A nanobody against a tetratricopeptide repeat protein from Orientia tsutsugamushi

The surface covered by the binder was a stretch of neighbouring helices and their loops, together with the N-terminal segment of the target, a tetratricopeptide repeat protein from Orientia tsutsugamushi. It mixed aromatic and aliphatic side chains with polar and charged ones.

Target sequence: MFKYRPDFLDAYNNKGTALYILEQYQDAIENFDFDIKYQPDFSDAYNNKGIALNKLRQHQEAVESCNLAIKYDSDNVYAYQLANELAKKIKKSNLRIITD

Starting nanobody: QVQLVESGGGLVQAGGSLRLSCAASGFIDNILLMRWYRQAPGKEREWVAAILWATGNTYYADSVKGRFTISRDNAKNTVYLQMNSLKPEDTAVYYCNVLLQSRGGSILDYWGQGTQVTVSA

Modelled complex:
Amino acid sequence: MFKYRPDFLDAYNNKGTALYILEQYQDAIENFDFDIKYQPDFSDAYNNKGIALNKLRQHQEAVESCNLAIKYDSDNVYAYQLANELAKKIKKSNLRIITD
Amino acid sequence: QVQLVESGGGLVQAGGSLRLSCAASGFIDNILLMRWYRQAPGKEREWVAAILWATGNTYYADSVKGRFTISRDNAKNTVYLQMNSLKPEDTAVYYCNVLLQSRGGSILDYWGQGTQVTVSA
């Protein structure tokens, strides 16, 4: 795991992305939530939140975020990739998957 | 959509050297960084080294500092790991990772299939 590296934050313009790179996933999610607050239909922010939630093994919340990413842009191919990965991790016992 | 191909693994005696390569291919947009991880049998995957694509800055886990060097060839979307003074404890499957960002801002996190490094006493 990376230790905190301020030069990562300086090198990237989006703070949530920089925090994700530093593997500070909860802090990254807070910043993606800020992006969503200012643009509630921002498909890529929901996808990024879902990816970070998946890293924290919060798979149900990741599915919810992924579904919103697809809702706000049904052509967001990256959200379908995330959905496929989540399906593999959860073994589909109680997870609804939007991958077909 | 993006494929990572690691190569250069093998069997080497303690004290020896290996150089790993990882080439990213397919639809590659804005690379944020490339990283090496490793996973020894029965252990969790651990980070080894990283290189920021925008700056070329390099970072290392404490266990490999001074022995391993990460480098890149931007034109080939390729990262290298020079591993010197290898120890039996370095035995692991080594994985390449690339972090990309789409034009819309989505983060894309791709992994290679891994290459085995075995260091015998």

Residues were numbered sequentially along each chain, without an antibody numbering scheme. Every structure and every effect on binding came from computation rather than experiment. The starting design had no reliable modelled pose and served as the first running best.

Y59D, in CDR2, was predicted to bind far better. A defined complex emerged, with binder Asp59 lying against target Phe2 and hydrogen bonding to its backbone. A short carboxylate can accept a bond from an exposed backbone NH, which may have helped fix this end of the target. The variant became the running best.

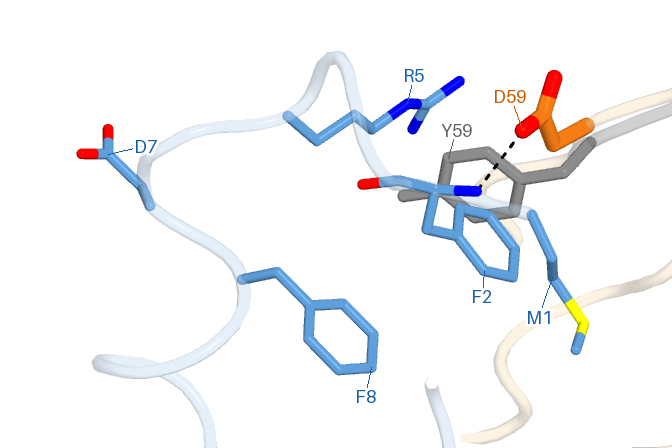
Y59D near target Met1, Phe2 and Arg5, with the old side chain gray, the new one orange and target residues blue. Only one of the repeated predictions is pictured each time, with dashes for its possible hydrogen bonds; the description keeps to bonds found in a majority of the models.

S106T, in CDR3, ranked worse. Serine had hydrogen bonded to target Asp44 and Asn47 while touching Tyr78. Threonine kept the Asp44 and Tyr78 contacts but lost the bond to Asn47, perhaps because its added methyl crowded the site.

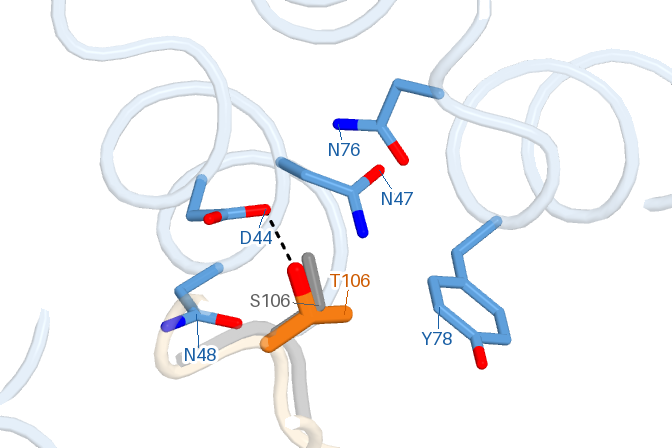
S106T beside target Asp44, Asn47 and Tyr78.

With I107T, also in CDR3, computed binding fell sharply. Isoleucine had nestled against target Thr17, Tyr20 and Asn48, its backbone bonding to Asn48. Threonine gave no dependable pose, suggesting that the site needed a larger, nonpolar side chain.

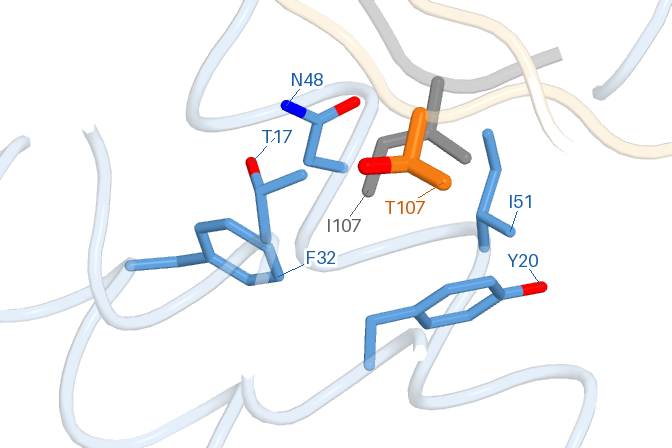
I107T laid onto the earlier pose, near target Thr17, Tyr20 and Asn48.

N57E, in CDR2, left computed binding about level. Asparagine had rested on target Arg5; glutamate formed a salt bridge with it and touched Phe2, while binder Ala50 lost contact with Met1. Exposed salt bridges often gain little over contact with water, which may have applied here. The swap was not kept.

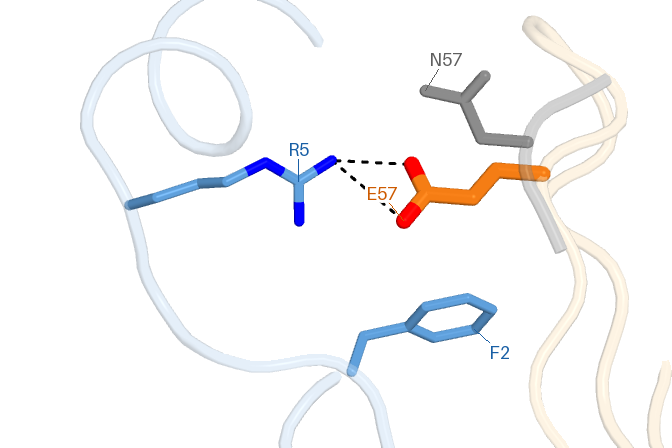
N57E with target Phe2 and Arg5.

L33W, in CDR1, was predicted to be very harmful. Leucine had leaned on target Ile21, but with tryptophan the complex could not be placed reliably. The indole was probably too bulky for this hydrophobic contact.

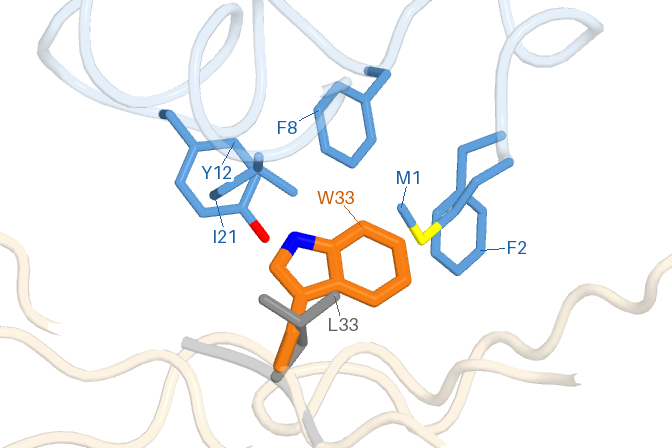
L33W overlaid on the earlier pose, near target Phe8, Tyr12 and Ile21.

The modelled interface deteriorated with S106N. Like serine, asparagine bonded to target Asp44 and Asn47 and touched Tyr78, and it added packing against Asp44. These contacts did not explain the decline, though a preference for a small side chain would fit the threonine result too.

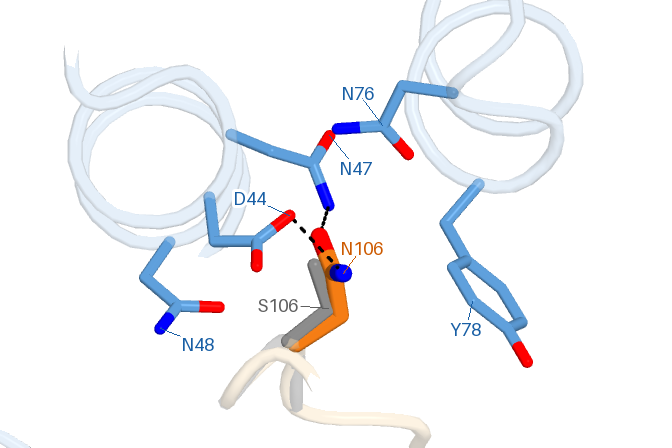
S106N among target Asp44, Asn47 and Tyr78.

S102G, in CDR3, ranked far worse. Serine had sat against target Tyr78, which glycine only grazed. That seemed a small loss for so large a drop, so glycine's flexibility may also have loosened the loop.

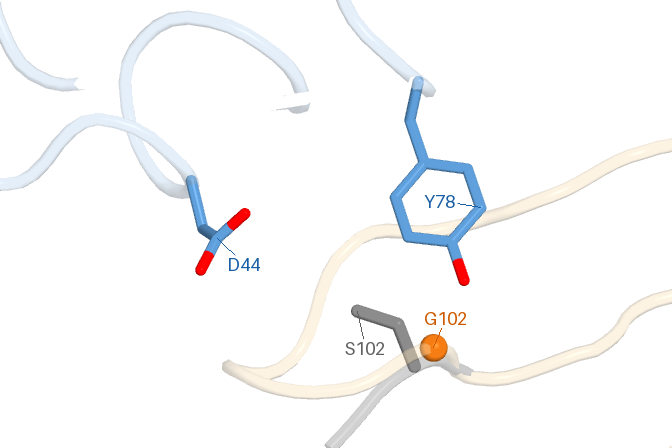
S102G near target Asp44 and Tyr78.

Computed binding went down with D59S. Serine gave up aspartate's hold on target Phe2, instead bonding to the Lys3 backbone and touching Tyr4. Binder Trp47 picked up Phe2, but binder Arg35 and Ala50 lost Met1, and binder Leu32 lost Ile21. The target's N-terminus appeared to have settled less favorably.

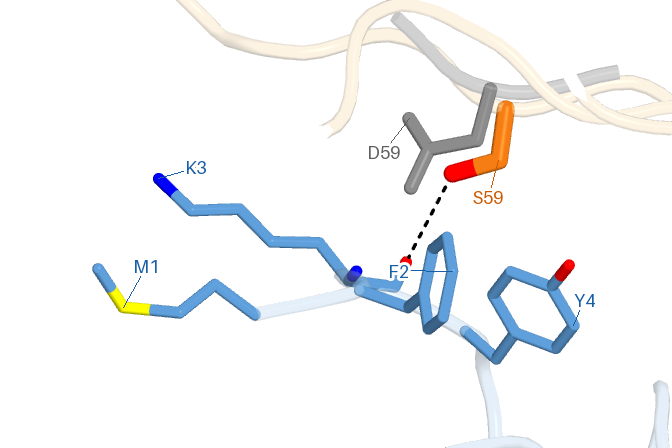
D59S beside target Met1, Phe2, Lys3 and Tyr4.

D59R was predicted to bind worse. Arginine made no lasting target contact, and binder Ala50 and Leu52 came away from Met1 and Phe2, respectively. Long, positive and a hydrogen bond donor, it presumably could not reproduce aspartate's grip on the backbone.

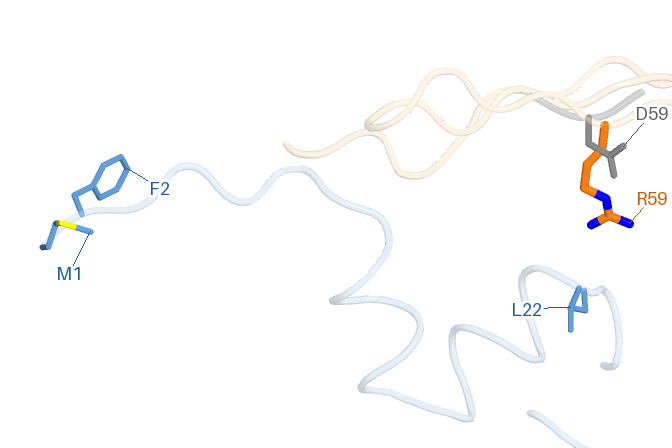
D59R near target Met1, Phe2 and Leu22.

With R35F, in CDR1, the modelled interface deteriorated severely. Arginine had lain along target Met1 and hydrogen bonded to the Ile21 backbone. Phenylalanine produced no trustworthy pose, plausibly because a rigid ring could supply neither that reach nor that bond.

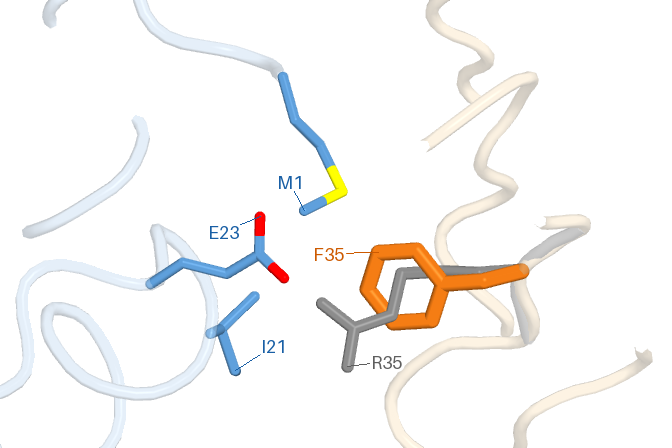
R35F placed on the earlier pose, with target Met1, Ile21 and Glu23.

N57S was predicted to be harmless, though no help. Serine merely brushed target Phe2 and Arg5, where asparagine had packed against Arg5. Together with the glutamate result, this suggested a tolerant position. Asn57 stayed in the binder.

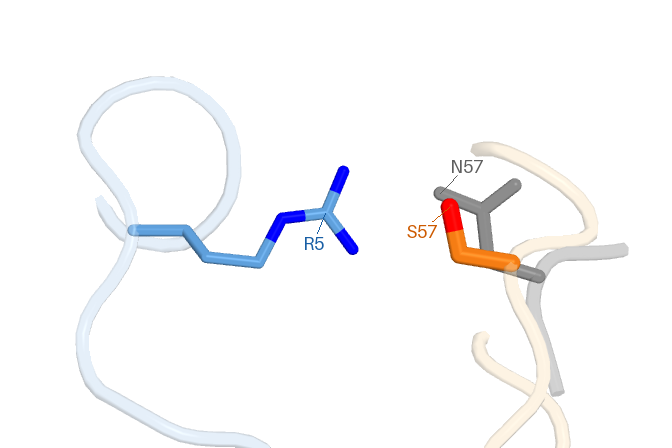
N57S next to target Arg5.

D109Y, in CDR3, sent computed binding steeply down. Aspartate had made a hydrogen bond to target Tyr20 and a salt bridge with Lys55. Tyrosine left the pose uncertain, probably through lost charge, added bulk or both.

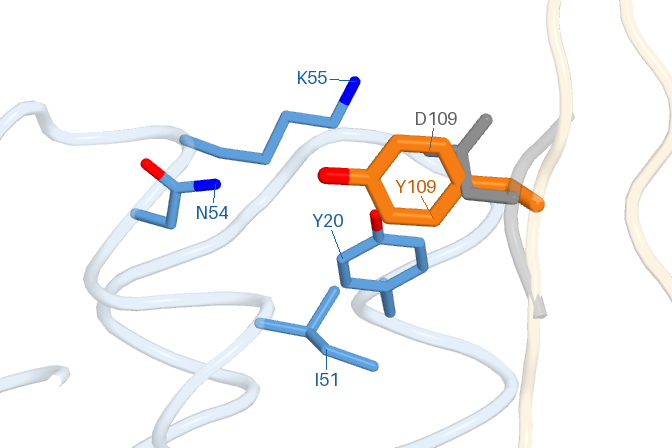
D109Y superimposed on the earlier pose, near target Tyr20 and Lys55.

S106D ranked far worse. Serine's bonds to target Asp44 and Asn47 gave way to a complex with no settled pose. Besides being larger, aspartate would put a negative charge beside Asp44, and repulsion could explain why it fared worse than asparagine.

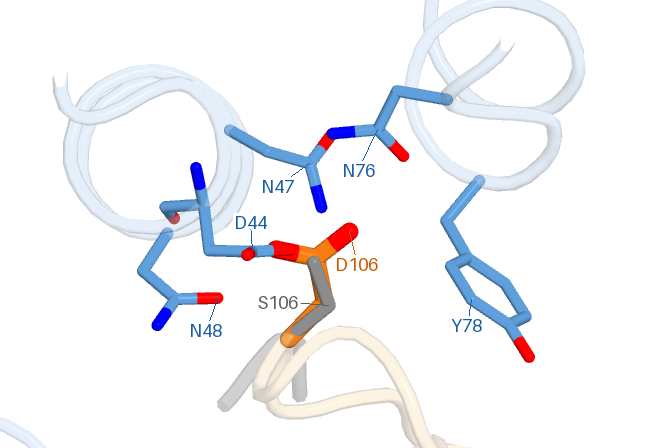
S106D laid onto the earlier pose, near target Asp44, Asn47 and Asn76.

D109E was predicted to bind better. Glutamate kept the salt bridge with target Lys55 but not the bond to Tyr20. Binder Leu52 gained contact with target Leu9 and binder Asn57 with Phe8, while binder Leu32 and Leu99 left Ile21. The longer acid may have let the nanobody reseat while holding the charge pair. This variant, with Y59D, became the running best.

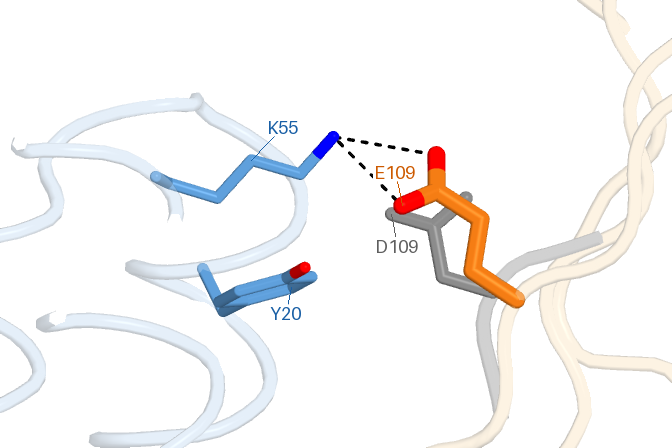
D109E with target Tyr20 and Lys55.

G104W, in CDR3, ranked about the same. Tryptophan, like glycine, scarcely reached target Phe42 and Asp44, so it probably faced solvent. Other binder residues gained contacts with Ile21, Asp44 and Tyr78 but lost some with Met1 and Tyr12. The swap was not carried forward.

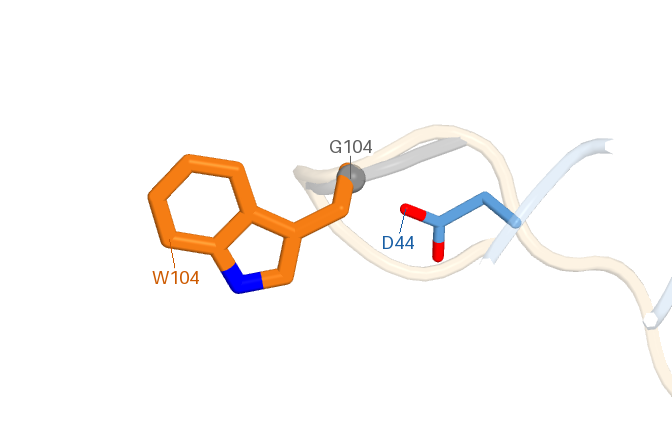
G104W near target Asp44.

The modelled interface improved with I107L. Leucine preserved isoleucine's contacts with target Thr17, Tyr20 and Asn48 and added a backbone bond to Asn47. Binder Leu99, Leu100 and Ser106 gained packing on target Ile21, Tyr78 and Asp44, respectively, while binder Gln101 and Ser106 lost their bonds to Thr17 and Asn47. Branching farther from the backbone may have seated the loop better without sacrificing hydrophobic bulk. The swap was kept.

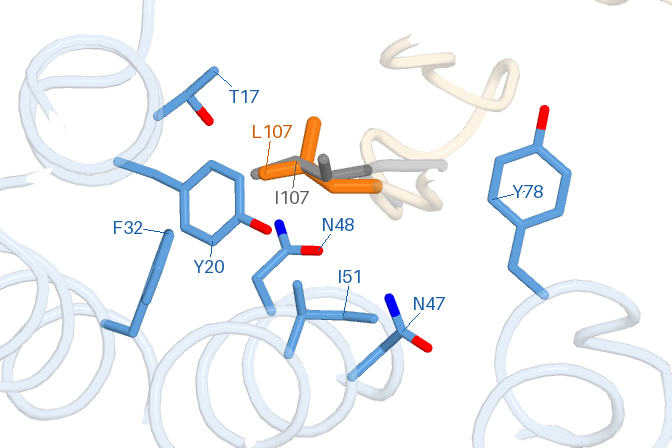
I107L among target Thr17, Tyr20, Asn47 and Asn48.

The best design overall was Y59D/D109E/I107L, which ranked far better than the start and had a confidently predicted interface. In this model, binder Glu109 also hydrogen bonded to target Tyr20.

Final nanobody: QVQLVESGGGLVQAGGSLRLSCAASGFIDNILLMRWYRQAPGKEREWVAAILWATGNTDYADSVKGRFTISRDNAKNTVYLQMNSLKPEDTAVYYCNVLLQSRGGSLLEYWGQGTQVTVSA

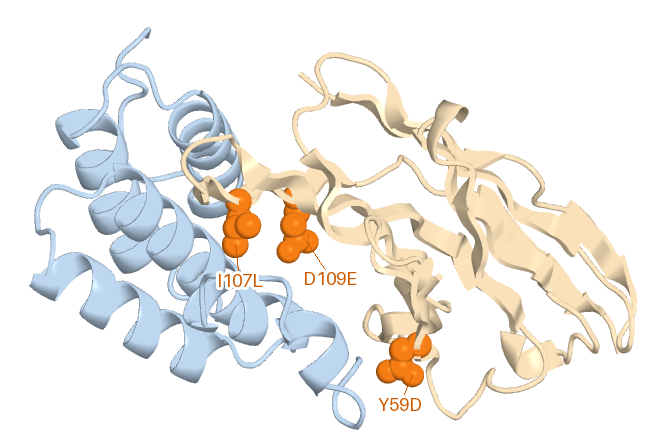
The final complex, with the target pale blue, the binder pale orange and side chains that differ from the start as orange spheres.

The predictions favored a binder that held both the target's N-terminus and its helical face. At the N-terminus, they preferred aspartate at binder position 59 against the Phe2 backbone, over tyrosine, serine or arginine. Binder Arg35 on target Met1 and Leu33 on Ile21 were better left alone than made aromatic.

On the helices, the predictions favored an aliphatic side chain at binder position 107, ideally leucine, against Thr17, Tyr20 and Asn48, and an acid at 109, ideally glutamate, facing Lys55. Small serines suited 106, beside target Asp44, and 102, against Tyr78. Positions 57 and 104 tolerated the swaps tried but offered no computed gain. The changes to avoid were threonine at 107, tyrosine at 109, glycine at 102, and extra bulk or, above all, negative charge at 106.